Engineer: The target is a cupin domain from Pannonibacter, with this sequence: MVHQFKIPDGEQAVLYGNAEDLGFHRFTVAGEFLSFPATGCAIHPLVVSMMPGEVTGWHQHHCPVFCYVLEGEIRVTYQGGQTRLFRQGECMVEAMRVTHQGENTGQSLARILTVFLNGDGLPEKAVMPEPAELEHCSPASC

The starting minibinder is: SKAAREEYKEPISRVMELLMNVLEQLEKYDDEVVEELAEEVEEIMEEMADYHENIDEKSEEELRAVLEEAQEILQELLAELNKRQ

The predicted pose of the binder on its target:
Amino acid sequence: MVHQFKIPDGEQAVLYGNAEDLGFHRFTVAGEFLSFPATGCAIHPLVVSMMPGEVTGWHQHHCPVFCYVLEGEIRVTYQGGQTRLFRQGECMVEAMRVTHQGENTGQSLARILTVFLNGDGLPEKAVMPEPAELEHCSPASC
Amino acid sequence: SKAAREEYKEPISRVMELLMNVLEQLEKYDDEVVEELAEEVEEIMEEMADYHENIDEKSEEELRAVLEEAQEILQELLAELNKRQ
Repeated sequence: MVHQFKIPDGEQAVLYGNAEDLGFHRFTVAGEFLSFPATGCAIHPLVVSMMPGEVTGWHQHHCPVFCYVLEGEIRVTYQGGQTRLFRQGECMVEAMRVTHQGENTGQSLARILTVFLNGDGLPEKAVMPEPAELEHCSPASC
Repeated sequence: SKAAREEYKEPISRVMELLMNVLEQLEKYDDEVVEELAEEVEEIMEEMADYHENIDEKSEEELRAVLEEAQEILQELLAELNKRQ
């Protein structure tokens, strides 16, 4: 039996040169367990570009979505009011069953690599209505 | 393993934050359904806090189970919040 071992301290036999480990993701940002599609699997990568002040609209996802901020920043608001800021070089697996909206709250172009892990014949995104807690403070009344 | 259990701290914290925030919004409505949900949240929050603080004393199966339950309660809160608009 042959065992594979990492080379100890100071050197790793890494096929990819110097790798930056972005973390092993088992959960979405909302703490949901990942559940990959069972059939019809496909990977659909996008680079989403957003000017300052642009929003994605409120939505959920029917598949896991890996995101990496290539440039700028994006603030994501989750139903219930919690927000998270993601900056250049950060990644995450976005919430699936918790309605959310991304906004470029920075002052420059934001570019986000967005990778849908599609399958089961479902659309990548489900447009959702604006969450009820936000309707109490419309732009005209705030 | 110890490393695998440590991975549960962050998602537990995330769900606890979401539960608190959504419940706060829902508690603006004064009815029996909201009161029952608040009791469920109080119970799961106490359990999650204990698990988070004492993570080395829990099995991975226990950690998975508490997080799954918390996720189910979160979905109940979100569904009830949506109904009240």

Analyst: Every structure and outcome here is computed by prediction, with no assay behind it.

Engineer: What does E7Q+R14K do on the binder's first helix?

Analyst: It is predicted to diminish binding sharply. Glu7 forms a salt bridge with target Arg26, which neutral glutamine cannot keep, and lysine retains the positive charge that Arg14 holds near target Arg84. The variant has no reliable placement, so the cause is unclear.

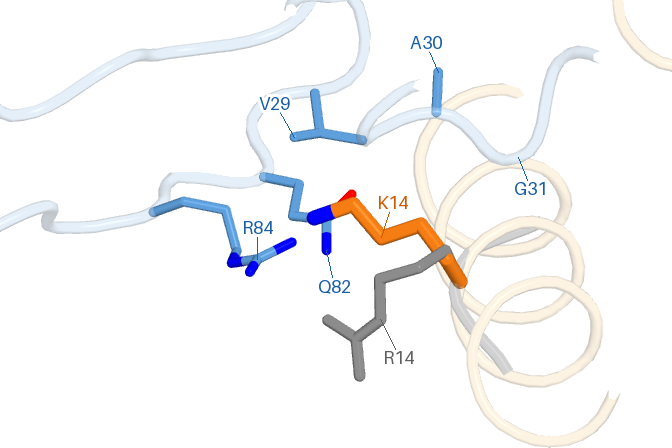
R14K laid onto the earlier pose near target Ala30, Gln82 and Arg84, with the old side chain gray, the new one orange and target residues blue. Here and below, any dashes link polar atoms that lie close in one sampled model; some don't hold up in repeat predictions, and the text doesn't count them.

Engineer: And V22N+L78Y, on the first and third helices?

Analyst: The pair is predicted to boost binding and becomes the best design so far. Val22 only grazes the target, whereas Asn22 hydrogen-bonds to the backbone of target Gln79. Binder Tyr78 keeps leucine's contact with Gln79, bonds to its backbone and reaches target Val98. Either mutation could be responsible.

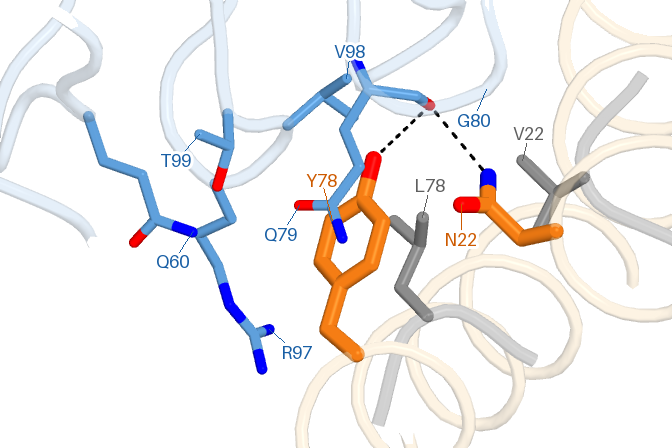
L78Y and V22N beside target Gln79, Gly80 and Val98.

Engineer: What about P11I+E17D+Q25G, all in the first helix?

Analyst: Predicted binding is greatly diminished, with no dependable pose. Pro11 rests against target Phe27 and Gly31, Glu17 meets target Gln82, and Gln25 is peripheral. Aspartate has less reach and glycine tends to loosen helices, but the effects cannot be separated.

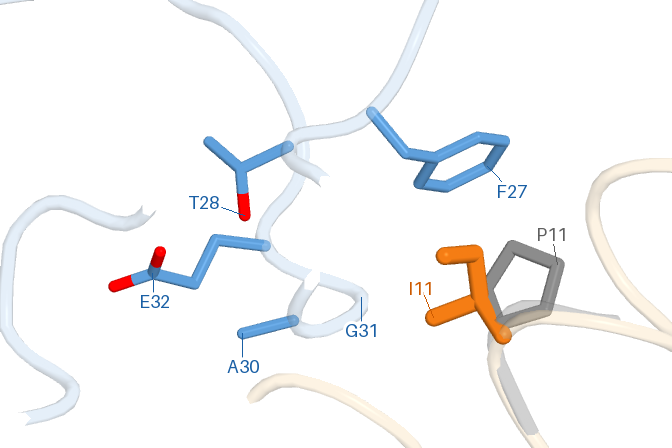
P11I laid onto the earlier pose near target Phe27 and Gly31.

Engineer: How does R14M+Q25V fare on that helix?

Analyst: It is predicted to boost binding, and both mutations are kept. Met14 gives up arginine's hydrogen bonds but lies against target Val29, Ala30, Tyr78 and Gln82. Removing the charge plausibly relieves repulsion from target Arg84, which now pairs with binder Glu10. Val25 also meets target Glu133, so the credit may be shared.

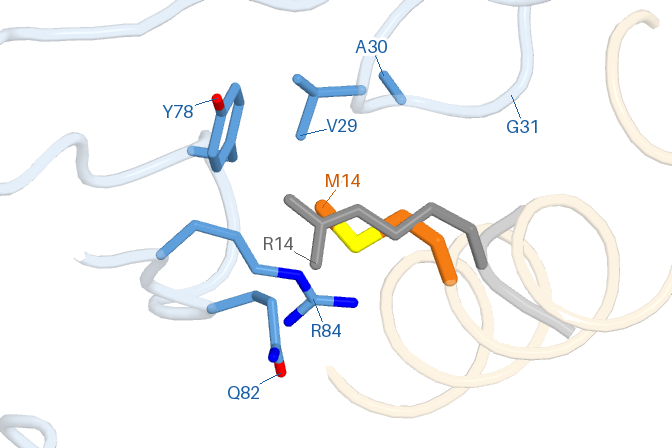
R14M among target Val29, Ala30, Tyr78, Gln82 and Arg84.

Engineer: Staying on the first helix, A4S+L18A?

Analyst: This variant is predicted to diminish binding. Position 4 hardly engages the target either way. Leu18 covers target Ala30, while alanine only brushes target Gln82, and binder Met14 loses much of its packing. The smaller side chain probably leaves this patch underfilled.

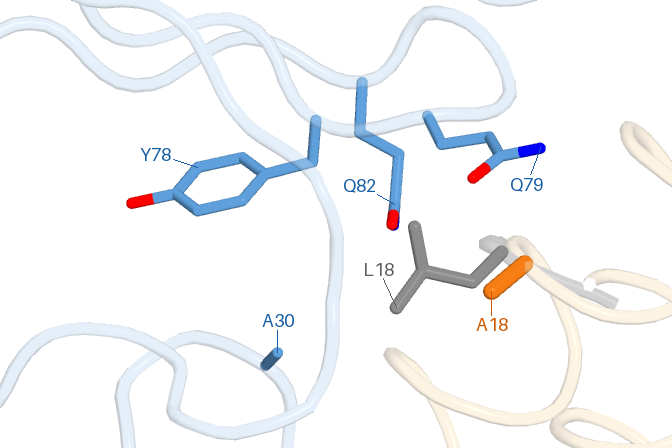
L18A near target Ala30 and Gln82.

Engineer: What comes of Y8W+E68L, on the first and third helices?

Analyst: Binding is predicted to diminish. Trp8 keeps tyrosine's contact with target Phe27 and adds Phe33, while Leu68 touches Phe33 just as glutamate does. Greasier side chains might seem suited to those rings, and the contacts don't explain the loss.

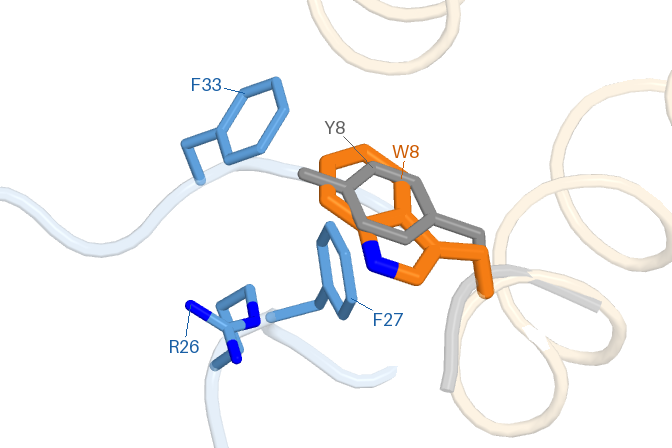
Y8W beside target Arg26, Phe27 and Phe33.

Engineer: And E7M+N22Y in the first helix?

Analyst: They are predicted to diminish binding severely, leaving the binder's position uncertain. Methionine cannot keep Glu7's salt bridge to target Arg26. Tyrosine may also be too bulky where Asn22 bonds to the backbone of target Gln79.

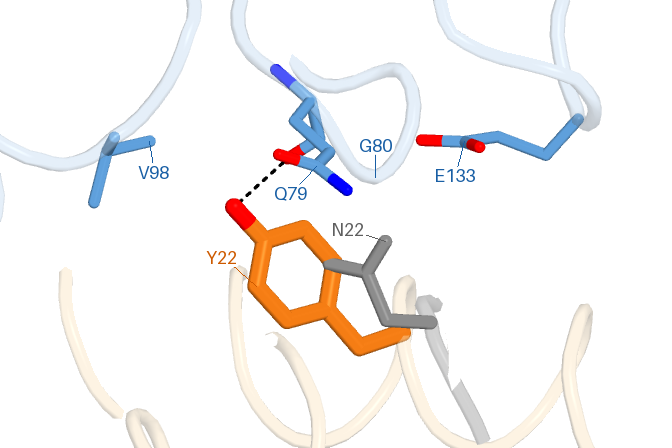
N22Y near target Gln79, Gly80 and Val98.

Engineer: What happens with E17S+L18V+R64Y?

Analyst: Predicted binding diminishes steeply, and no convincing complex emerges. On the first helix, Glu17 hydrogen-bonds to target Gln82 and pairs with Arg84, while Leu18 meets target Ala30. Their shorter replacements may fall short. On the third helix, Arg64's contact with target Phe33 is at stake too.

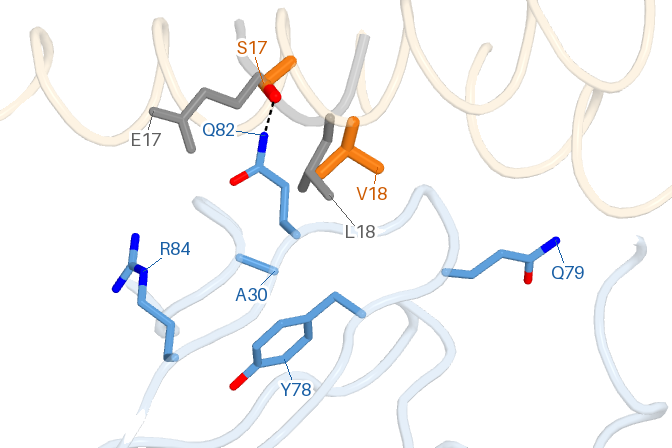
L18V and E17S near target Ala30, Gln82 and Arg84.

Engineer: What about Y78R alone, on the third helix?

Analyst: It is predicted to diminish binding drastically, with no trustworthy pose. Binder Tyr78 lies against target Gln79 and Val98. Arginine replaces that ring with a flexible, charged chain, probably a poor match for a partly nonpolar spot beside target Arg97.

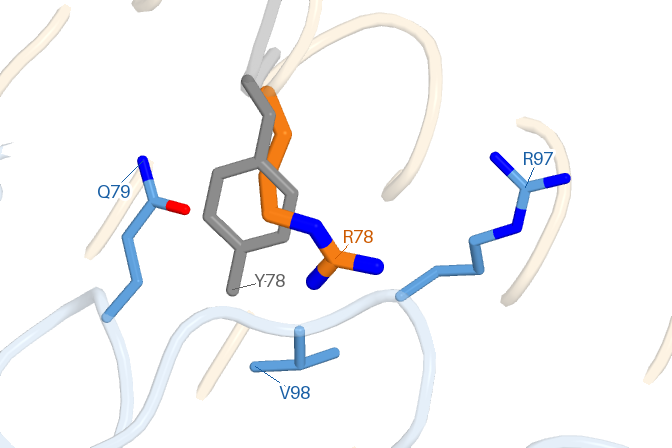
Y78R near target Gln79, Arg97 and Val98.

Engineer: How about E17N+R64V+Q71G, across the first and third helices?

Analyst: A large drop: they are predicted to diminish binding heavily. Asn17 still touches target Gln82 but loses glutamate's hydrogen bond to it and the salt bridge to Arg84. Val64 stays against target Phe33. Gly71 gives up glutamine's bonds to the backbone of target Ala30 and Gly31. Losing these polar anchors is a likely cause.

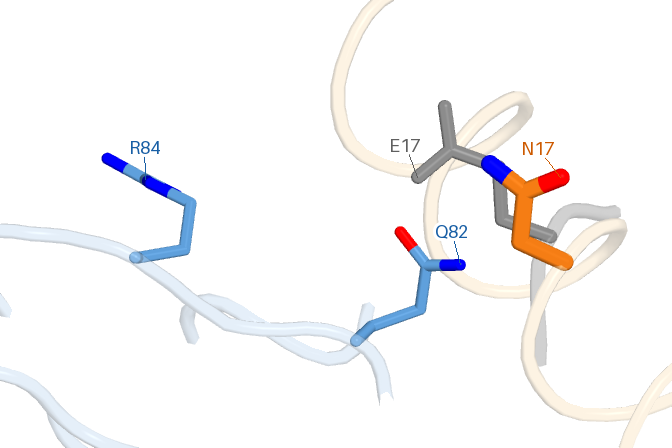
E17N beside target Gln82 and Arg84.

Engineer: And Y78F on the third helix?

Analyst: This mutation is predicted to boost binding and joins the best design so far. Phe78 loses the hydrogen bond to target Gln79 but still lies against it and Val98, and binder Leu18 now reaches Val98 too. Taken with the arginine result, this suggests the site rewards the nonpolar ring and has no need of the hydroxyl.

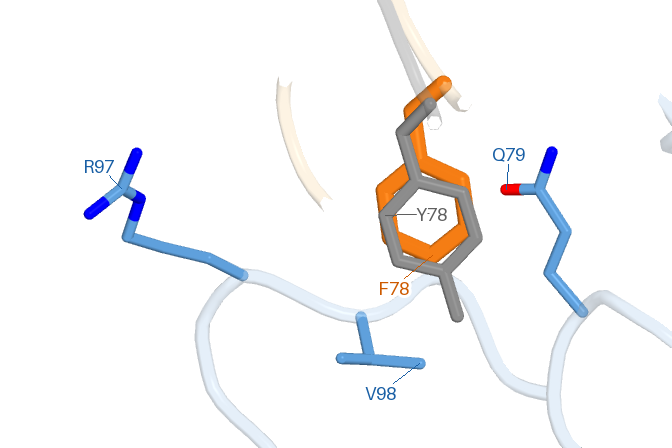
Y78F beside target Gln79, Arg97 and Val98.

Engineer: What does V25M+Q85I do, in the first helix and the tail?

Analyst: It is predicted to diminish binding. Val25 sits against target Ala132, Glu133 and Leu134, whereas methionine meets Gly80 and Ala132. Ile85 keeps glutamine's contact with target Ala132 but loses its hydrogen bond to the Glu130 backbone. Either loss could matter.

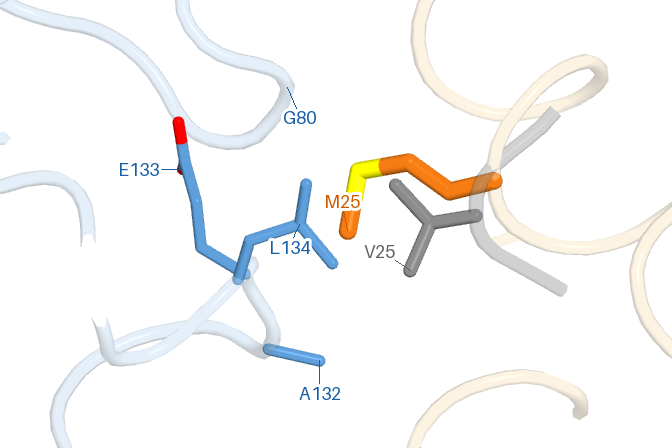
V25M near target Gly80, Ala132, Glu133 and Leu134.

Engineer: And L18Q+V25M+L81V, on the first and third helices?

Analyst: Here predicted binding is strongly diminished. Leu18 fits against target Ala30, Gln82 and Val98, which polar glutamine only skims, and binder Met14 loses contacts too. Met25 misses target Glu133, while position 81 stays marginal. Disruption around position 18 seems likeliest, though it isn't isolated.

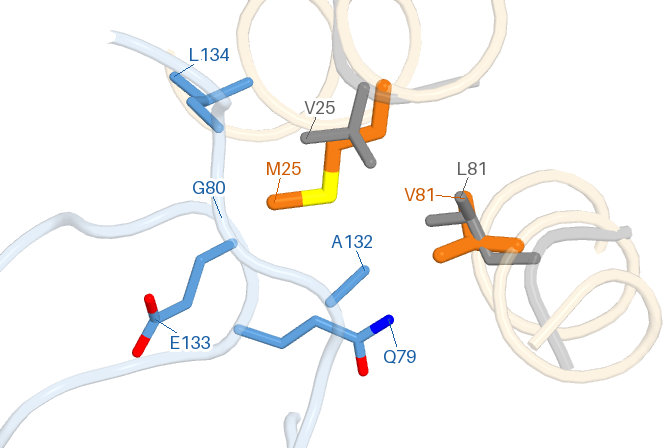
V25M and L81V near target Gln79, Ala132, Glu133 and Leu134.

Engineer: What about E7Q+Y8L, early in the first helix?

Analyst: Predicted binding is essentially unchanged, and the pair is not kept. Gln7 trades the salt bridge with target Arg26 for a hydrogen bond to the Phe24 backbone, while binder Glu60 takes over Arg26. Leu8 meets target Phe27 as tyrosine does. So Glu7 appears replaceable, at least in this setting.

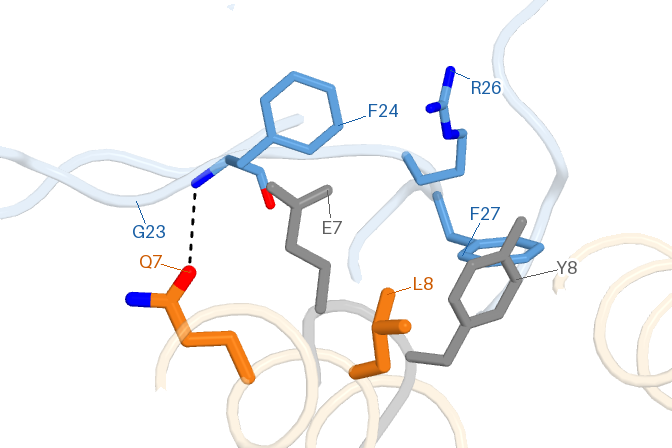
E7Q and Y8L near target Phe24, Arg26 and Phe27, with the old binder laid onto the new pose.

Engineer: How does K28Q+Y51H+N82A fare, with one mutation in each helix?

Analyst: It is predicted to boost binding, and all three carry forward. Lys28 scarcely reaches target Glu133, but Gln28 hydrogen-bonds to the backbone of Glu133 and Glu135 and lies against Leu134. Binder positions 51 and 82 have no lasting target contact before or after. Gln28 is the plausible source, though indirect effects from the others remain possible.

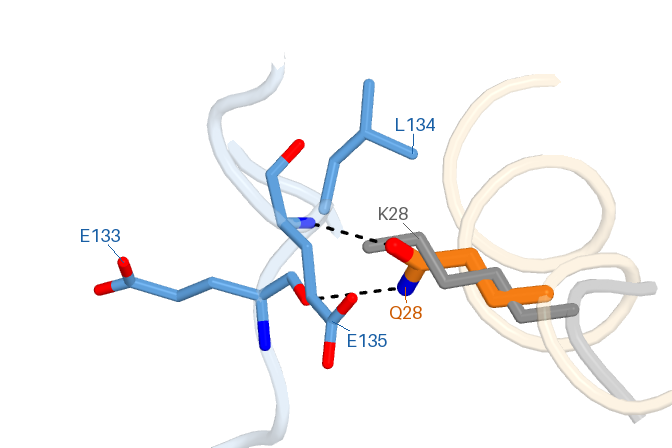
K28Q beside target Glu133, Leu134 and Glu135.

Engineer: And Q71D+L81Q on the third helix?

Analyst: That pair is predicted to diminish binding. Asp71 gains a salt bridge with target Arg97, but loses glutamine's backbone bonds to target Ala30 and Gly31 and brings negative charge near Glu32. Gln81 adds a hydrogen bond to target Gln79, which leucine only grazes. The gains apparently fail to offset the losses, which include packing by binder Met14 and Val15.

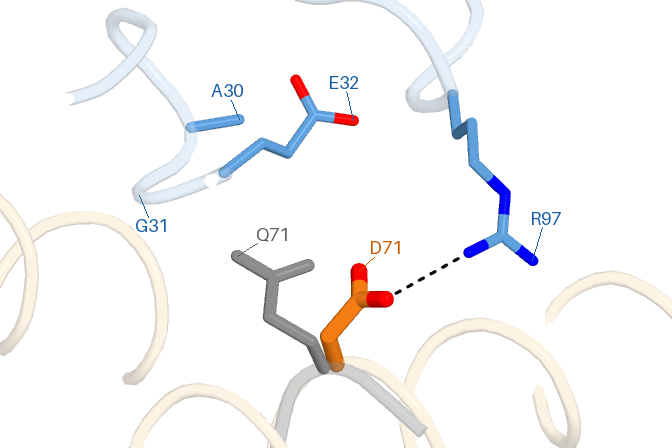
Q71D among target Ala30, Gly31, Glu32 and Arg97.

Engineer: What does Q85H do at the tail?

Analyst: Predicted binding holds about steady, so Gln85 stays. Histidine preserves the hydrogen bond to the backbone of target Glu130 and the contact with Ala132. It also touches target Pro131, with no evident benefit.

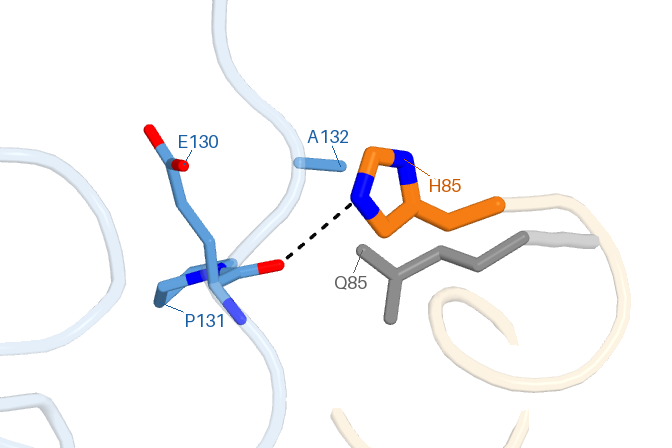
Q85H beside target Glu130, Pro131 and Ala132.

Engineer: Which design is best overall?

Analyst: The one carrying R14M+V22N+Q25V+K28Q+Y51H+L78F+N82A. It is predicted to bind far better than the start, with a confidently modelled interface. Its sequence is: SKAAREEYKEPISMVMELLMNNLEVLEQYDDEVVEELAEEVEEIMEEMADHHENIDEKSEEELRAVLEEAQEILQELFAELAKRQ

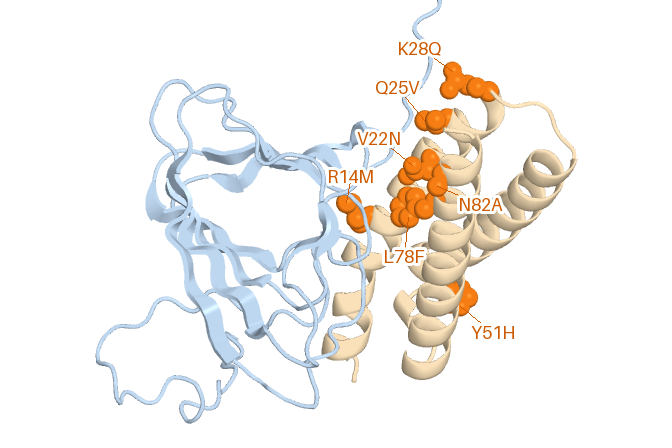
The final complex, with the target pale blue, the binder pale orange and side chains that differ from the start as orange spheres.

Engineer: What does this target want from a binder?

Analyst: The predictions favor nonpolar side chains on the binder's first and third helices: Met14 and Leu18 around target Ala30, Phe78 against target Gln79 and Val98, and compact Val25 along the target's Ala132 to Leu134 loop. Binder Tyr8, Pro11 and Leu67 cover target Phe27.

They also favor polar groups that reach the target's backbone: Asn22 to Gln79 and Gly80, Gln28 to Glu133 and Glu135, Gln71 to Ala30 and Gly31, and glutamine or histidine at position 85 to Glu130. Binder Glu17 complements target Gln82 and Arg84, and an acidic residue pairs with target Arg26.

The clearest thing to avoid is arginine at binder position 78. Less certainly, since these mutations come in combinations, avoid positive charge at 14, smaller or polar residues at 18, and shorter side chains at 17 or 71.